Substitutions in a minibinder for a cyanobacterial antitoxin

The starting design is a 72-residue minibinder that lays two long helices, and a short one between them, against the C-terminal region of its target, a putative TIGR02293-family antitoxin from Cyanophyceae. All structures and binding outcomes here are computer predictions, not measurements.

Target: MTSSTQLLDILGISGSQGSSLATTKLSDASTRSESDLIRQGLSIESFRQVANYYQLSDAQLSKVLGTSLRTIVRLQKERKPLNATWSDRLYRLARVAAQAQEVFESPQTATSWLRRPNRGLNGSSPIDLLDTDAGTQQVTELLDRIEYGVYS

Starting design: SEAIRRLREKYERNLRNLEELFYKVLVSDDDLSGGSPEARRSLRLFREVKERMRERIRQDFERQLEEIRRQQ

This is the structural model for those sequences.
Amino acid sequence: MTSSTQLLDILGISGSQGSSLATTKLSDASTRSESDLIRQGLSIESFRQVANYYQLSDAQLSKVLGTSLRTIVRLQKERKPLNATWSDRLYRLARVAAQAQEVFESPQTATSWLRRPNRGLNGSSPIDLLDTDAGTQQVTELLDRIEYGVYS
Amino acid sequence: SEAIRRLREKYERNLRNLEELFYKVLVSDDDLSGGSPEARRSLRLFREVKERMRERIRQDFERQLEEIRRQQ
């Protein structure tokens, strides 16, 4: 199972949107589809799917995204999507979770690793670094090191 | 043979790298303390990860060893 398939499952994206991402054959086309998804805004359902995956409350995930529970509740009542900023962060959380799930071969093991302090990240938890591109790169590189770096 | 000796050294090095990875990257200090049920469960999960990775290292070693022996 590829990371792209796991990503869509973690986001709870149905076949029509997932079909668009899955049918792209070029990495540029895939990137453009991801940008379009983020600009349109991920749904509150995707927010809840990611929260469930990470075993976080809605309040905890709101904090990770840099917003409040009250804001998330309001968006749900108004049936509005997350803005582009929160959607980008949510997408990043899902993409890293998909990679971790592939590496650890268990959602439970992946979420445990993602939520706990890590010496390889100078004591930061992986989830706390995903608010920036630089922090996300650190986490993805550490996952690559786990998967491939023992063989040297 | 020299090729087999080099392969065994690589295998042993990979096992040492795995142990270092376990303590530095897979488990947290809290997990190692074992002070809570959650910490103990996490430690069990990551020991299972380590054992799967050890088995993969062993399988790669055996595969390469068999290849060398066929070449003689």

The binder's first helix runs along target L142, I146 and V150. Its short second helix offers aspartates to target R116 and R119, and its third covers target F104, T109 and W113. Each mutant is compared with the template, the best design so far, which at first is the starting design.

1. Q: What does N17D do in the binder's first helix?

A: The mutant is predicted to bind more weakly. N17 hydrogen-bonds to the backbone of target V150 and packs against that residue, whereas D17 only grazes it, and binder L18 loses hold of V150 too. Aspartate lacks asparagine's amide hydrogen-bond donor, which probably matters here.

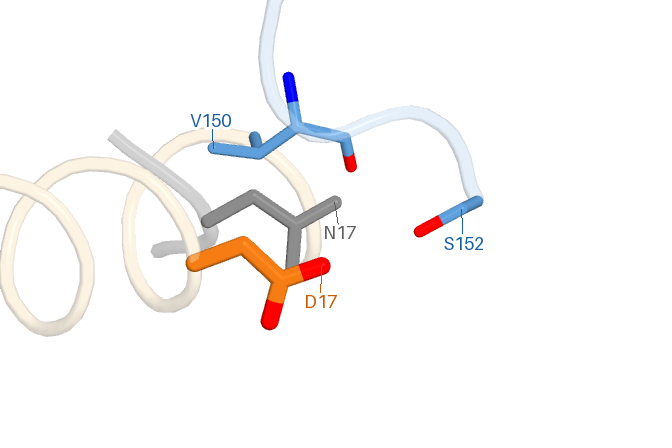
N17D beside target V150 and S152, with the old side chain gray, the new one orange and target residues blue. Dashes in these pictures mark polar contacts in a single prediction; the text follows the consensus of the predictions, so the two can differ.

2. Q: How do E38R and V49I fare together in the third helix?

A: Predicted affinity falls sharply. E38's salt bridge to target R116 disappears, while I49 meets target F104 just as valine did. Binder N17 and S42 also lose hydrogen bonds. Putting arginine near arginine is a plausible cause, but neither substitution is tested alone.

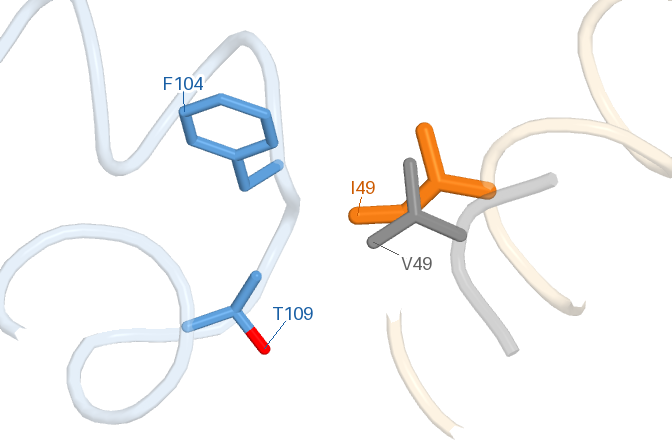
V49I with target F104 and T109.

3. Q: What happens with D31S in the short helix?

A: It is predicted to destabilize the complex severely. D31 rests against target R116 and forms a salt bridge with it, which a neutral serine cannot do. The mutant has no reliable pose from which to read new contacts.

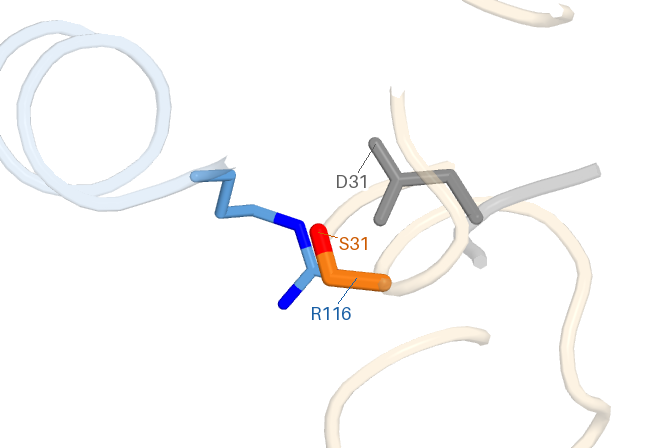
D31S, overlaid on the template's pose, with target R116.

4. Q: And D31W, at the same position?

A: Predicted binding is again much weaker, and the binder's placement is uncertain. With small and large replacements both faring badly, the likely common loss is the negative charge facing target R116.

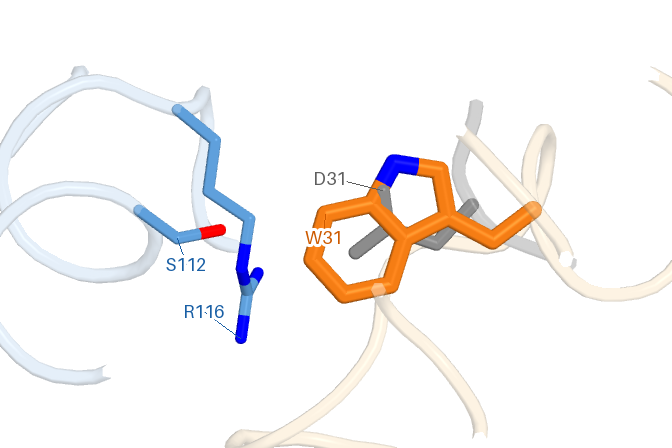
D31W with target S112 and R116.

5. Q: What comes of D29E, also in the short helix?

A: Predicted affinity is essentially unchanged. Glutamate preserves D29's salt bridge to target R119 and adds some packing against it. The site seems to accept either length of acid, and the template keeps D29.

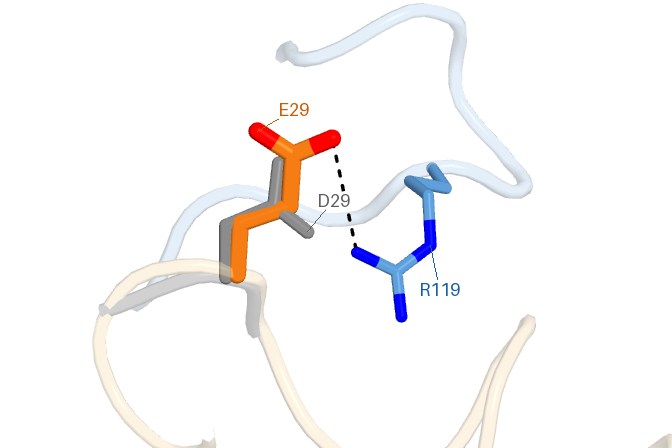
D29E with target R119.

6. Q: What does L26Y do at the end of the first helix?

A: This mutant is predicted to bind far more weakly. Y26 packs against target F104 and I146 as leucine did, but binder L21 shifts from I146 to target R145 and V150. These contacts do not readily explain so large a drop, though tyrosine's hydroxyl may sit poorly among hydrophobic neighbors.

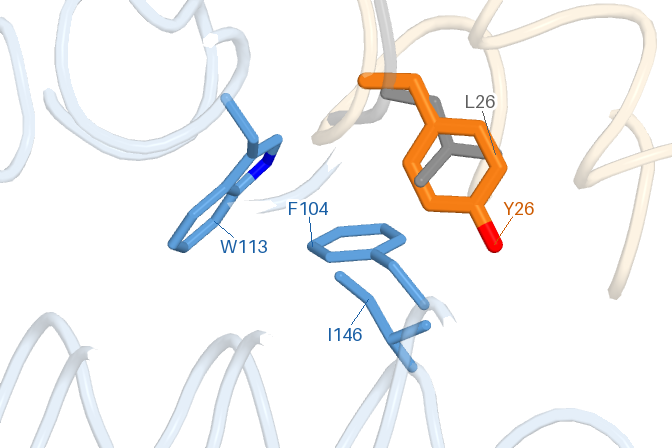
L26Y with target F104, W113 and I146.

7. Q: How does the first helix take L21E with V25L?

A: Predicted affinity drops steeply, leaving no dependable pose. In the template, L21 lies on target I146, and V25 on L142 and I146. Glutamate brings a charge to this greasy surface and leucine changes the shape of the fit, so either could contribute.

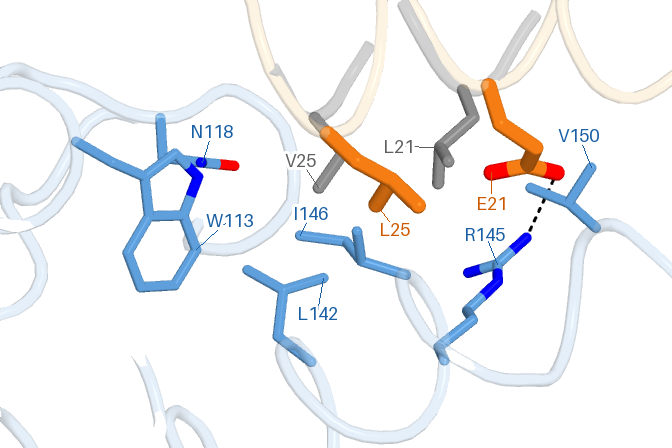
L21E and V25L with target W113, L142, I146 and V150.

8. Q: What about N14Q with L26N, in that same helix?

A: The pair is predicted to destabilize the complex greatly, and the model cannot settle on a pose. N14 normally touches target V150, while L26 covers F104 and I146. Polar asparagine seems ill suited to the latter patch, although N14Q may share the blame.

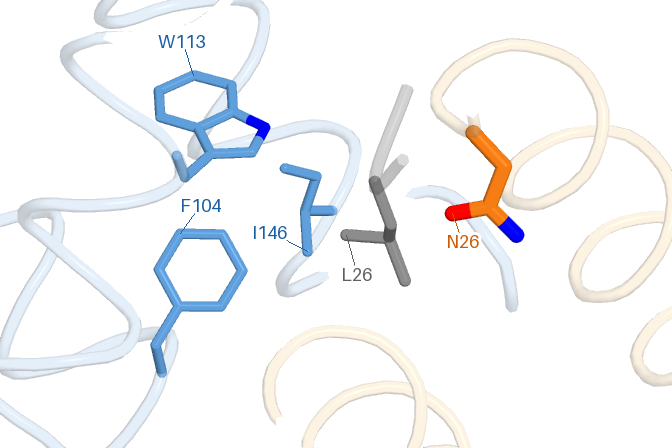
L26N, overlaid on the template's pose, with target F104, W113 and I146.

9. Q: What is the effect of D29N?

A: Predicted binding becomes much weaker, with no trustworthy placement. Asparagine is nearly aspartate's size but cannot form the salt bridge to target R119. Since glutamate is tolerated, charge appears to be what counts.

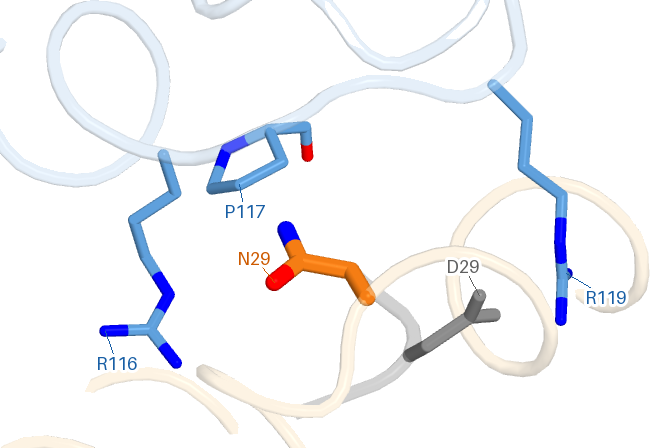
D29N, overlaid on the template's pose, with target R116, P117 and R119.

10. Q: How does V49R fare in the third helix?

A: Predicted affinity plunges. V49 packs against target F104, and the arginine mutant finds no convincing pose. Burying a charge on that hydrophobic patch is probably costly.

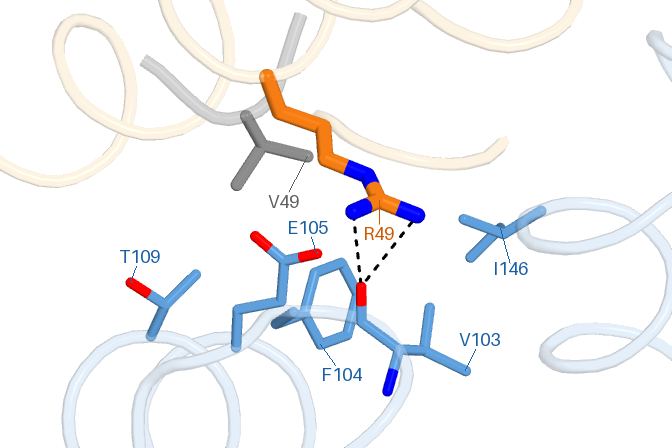
V49R with target V103, F104, E105, T109 and I146.

11. Q: What follows from combining D29Y and R52N?

A: The mutant is predicted to bind far more weakly, and its pose is unresolved. It gives up the acid facing target R119, along with the arginine that hydrogen-bonds to target F104's backbone and pairs with E105. Judging by D29N, the lost acid could be enough, but R52N's share is unknown.

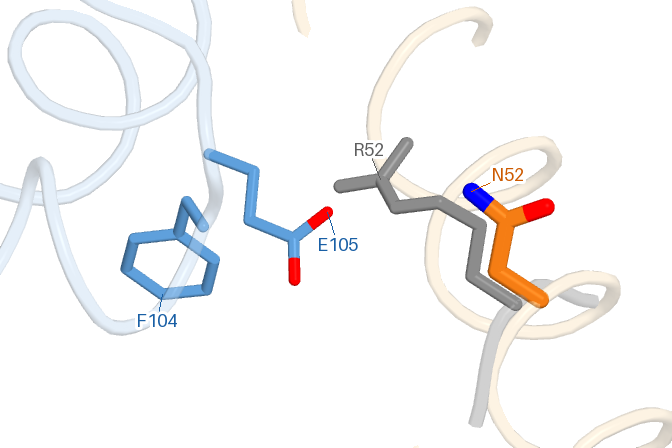
R52N, overlaid on the template's pose, with target F104 and E105.

12. Q: What do D30W and S42Y do in the second and third helices?

A: Predicted affinity falls. W30 hardly reaches target R116, with which D30 forms a salt bridge. Y42 trades serine's hydrogen bond to target S112 for packing on S112 and R116, while binder D31 and F46 lose some packing. The added bulk apparently fails to repay the lost polar contacts.

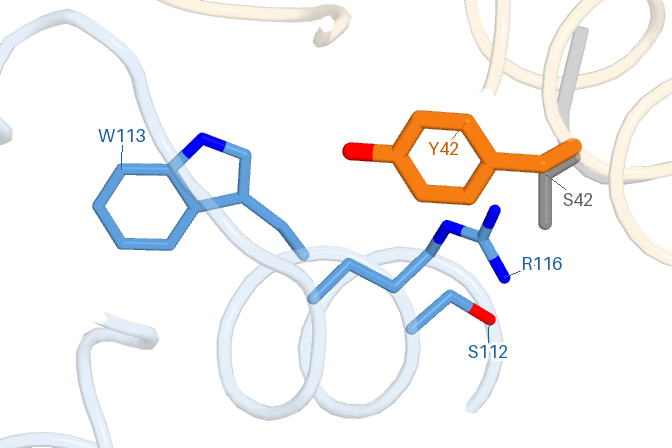
S42Y with target S112, W113 and R116.

13. Q: What happens when L26F joins V49F?

A: The mutant is predicted to bind more tightly and becomes the template. F26 retains target F104 and I146 and adds W113, while F49 extends from F104 to V103 and I146. Binder D30 and E38 lose their salt bridges to target R116, but fuller hydrophobic packing seems to outweigh that. The credit belongs to the pair, since neither is tested alone.

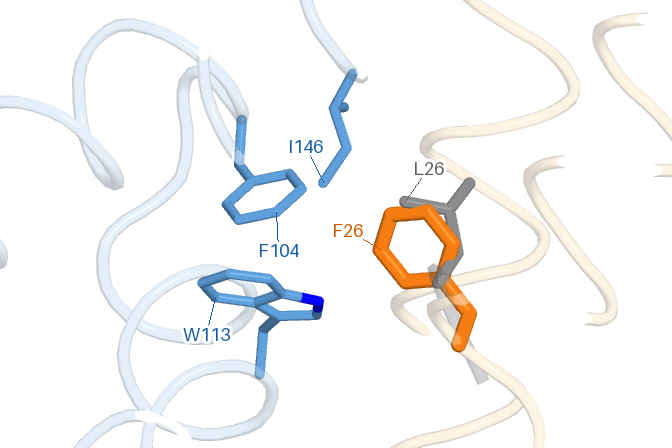
L26F with target F104, W113 and I146.

14. Q: How does this template respond to V25D with F46K?

A: Predicted affinity falls a long way. D25 keeps valine's contacts and gains a salt bridge to target R145, but places a charge against L142 and I146. F46 spans target T109, S112, W113 and R116, whereas K46 packs only on W113 and brings its positive charge near R116. Either mismatch could be responsible.

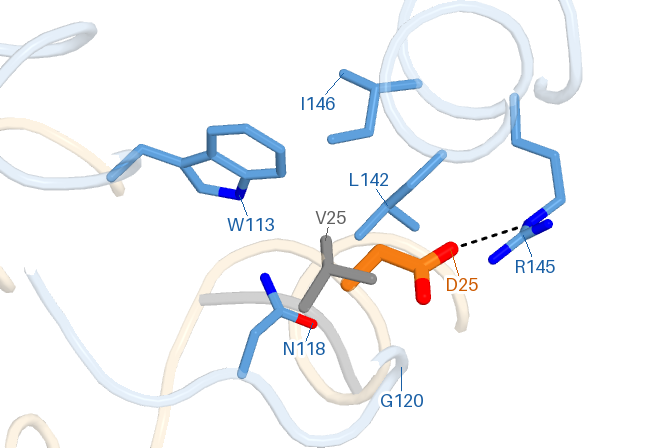
V25D with target W113, L142, R145 and I146.

15. Q: What does R56Y do, further along the third helix?

A: It is predicted to destabilize the complex. In this template R56 forms a salt bridge with target E105, and tyrosine packs on target Y151 instead. Binder N17 and L18 also let go of target V150, suggesting that the new contact costs some of the first helix's grip.

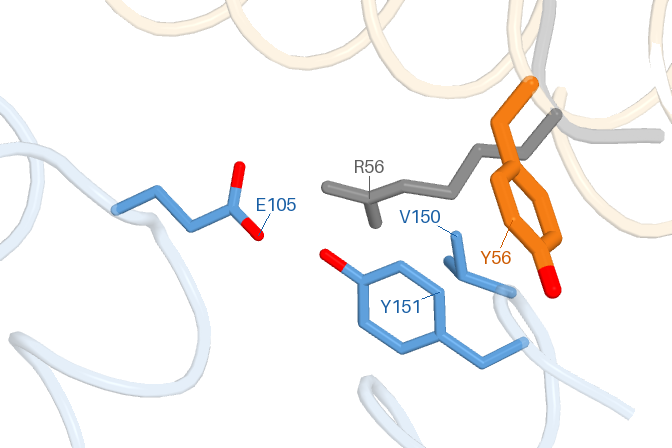
R56Y with target E105, V150 and Y151.

16. Q: And R52M, one turn earlier?

A: Predicted affinity holds about level, so the template stays. Methionine exchanges R52's hydrogen bond to the backbone of target F104 for packing against E105. That bond looks replaceable in this template.

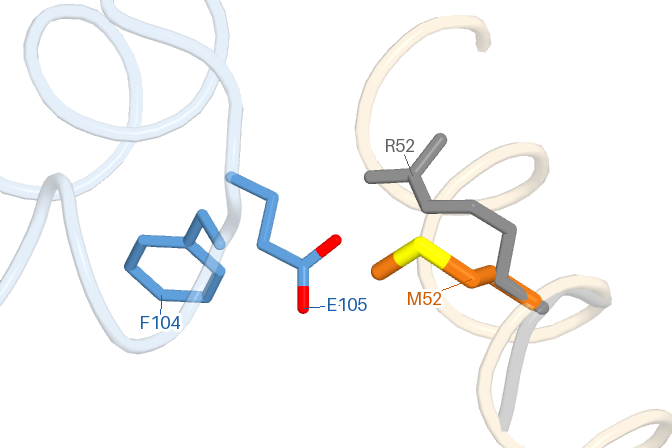
R52M with target F104 and E105.

17. Q: What comes of R13L in the first helix, with S28G in the loop after it?

A: Predicted binding is much the same, and neither is kept. Position 13 only brushes target S152, before and after. Glycine removes S28's hydrogen bond to target R116, and binder V25 loses its backbone bond to target N118, with little apparent net cost.

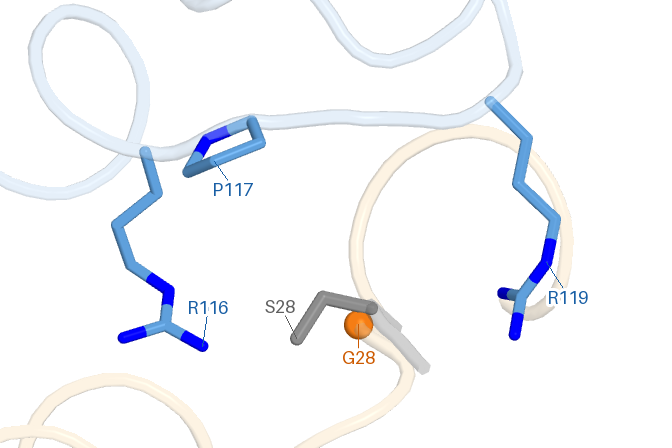
S28G with target R116, P117 and R119.

18. Q: How does V25Y fare near the end of the first helix?

A: It is predicted to stabilize the complex and is carried forward. Y25 keeps the backbone hydrogen bond to target W113 and the packing on L142, gives up N118 and I146, and gains packing on G120 and a hydrogen bond to R145. Binder K24 also no longer sits close to the like-charged R145. Tyrosine may suit this spot because it offers both a nonpolar ring and a polar tip.

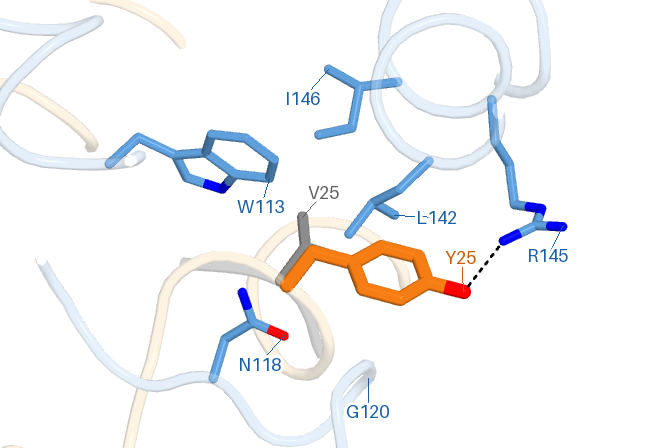
V25Y with target W113, G120, L142 and R145.

19. Q: What do S42E and I57V do in the third helix?

A: Predicted affinity barely moves, and the template stands. E42 adds a hydrogen bond to target S112 and salt bridges to R115 and R116. The smaller V57 keeps target Y151 but loses V150, and binder L45 slips off target T109. Gains and losses may simply cancel.

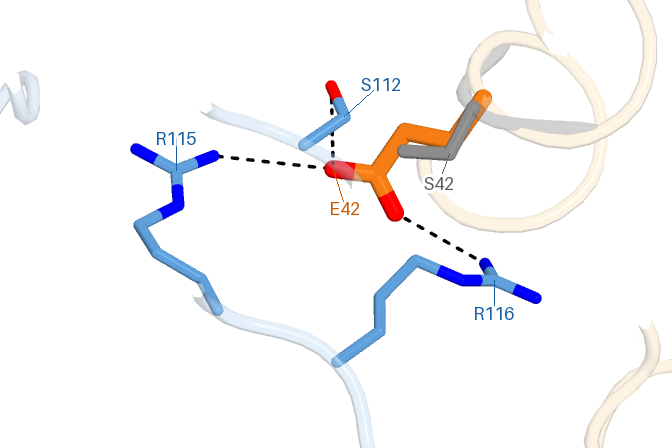
S42E with target S112, R115 and R116.

The best design overall is mutant 18, which carries V25Y, L26F and V49F. It has a confidently modelled interface and is predicted to bind far more tightly than the starting design.

Final design: SEAIRRLREKYERNLRNLEELFYKYFVSDDDLSGGSPEARRSLRLFREFKERMRERIRQDFERQLEEIRRQQ

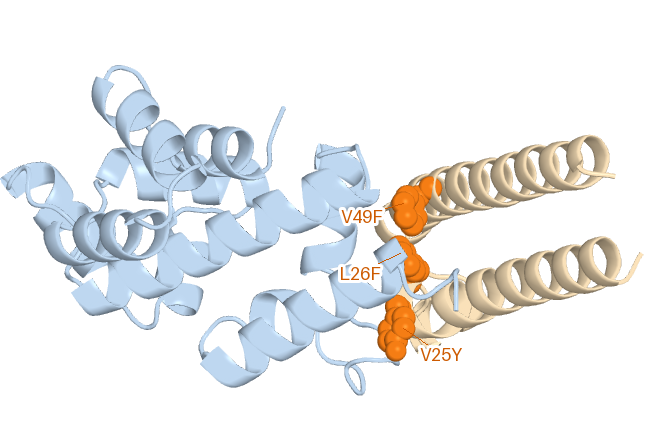
The final complex, with the target pale blue, the binder pale orange and side chains that differ from the start as orange spheres.

For this target, the predictions favor a well-filled hydrophobic center. Phenylalanines at binder positions 26 and 49 together cover target V103, F104, W113 and I146, flanked by binder L21 and F46. At binder position 25, they favor a tyrosine that lies on target L142 and reaches R145.

Around that center, they favor acids at binder 29 and 31, facing target R119 and R116, an asparagine at 17 for the backbone of target V150, and an arginine at 56 for target E105. Binder positions 13, 28 and 52 look more forgiving.

The changes to avoid, on these predictions, are neutralizing binder 29 or 31, putting charges into the hydrophobic center, and placing a polar group at 26, even tyrosine's hydroxyl. Positive residues near target R116 also look risky, though that evidence comes only from paired substitutions.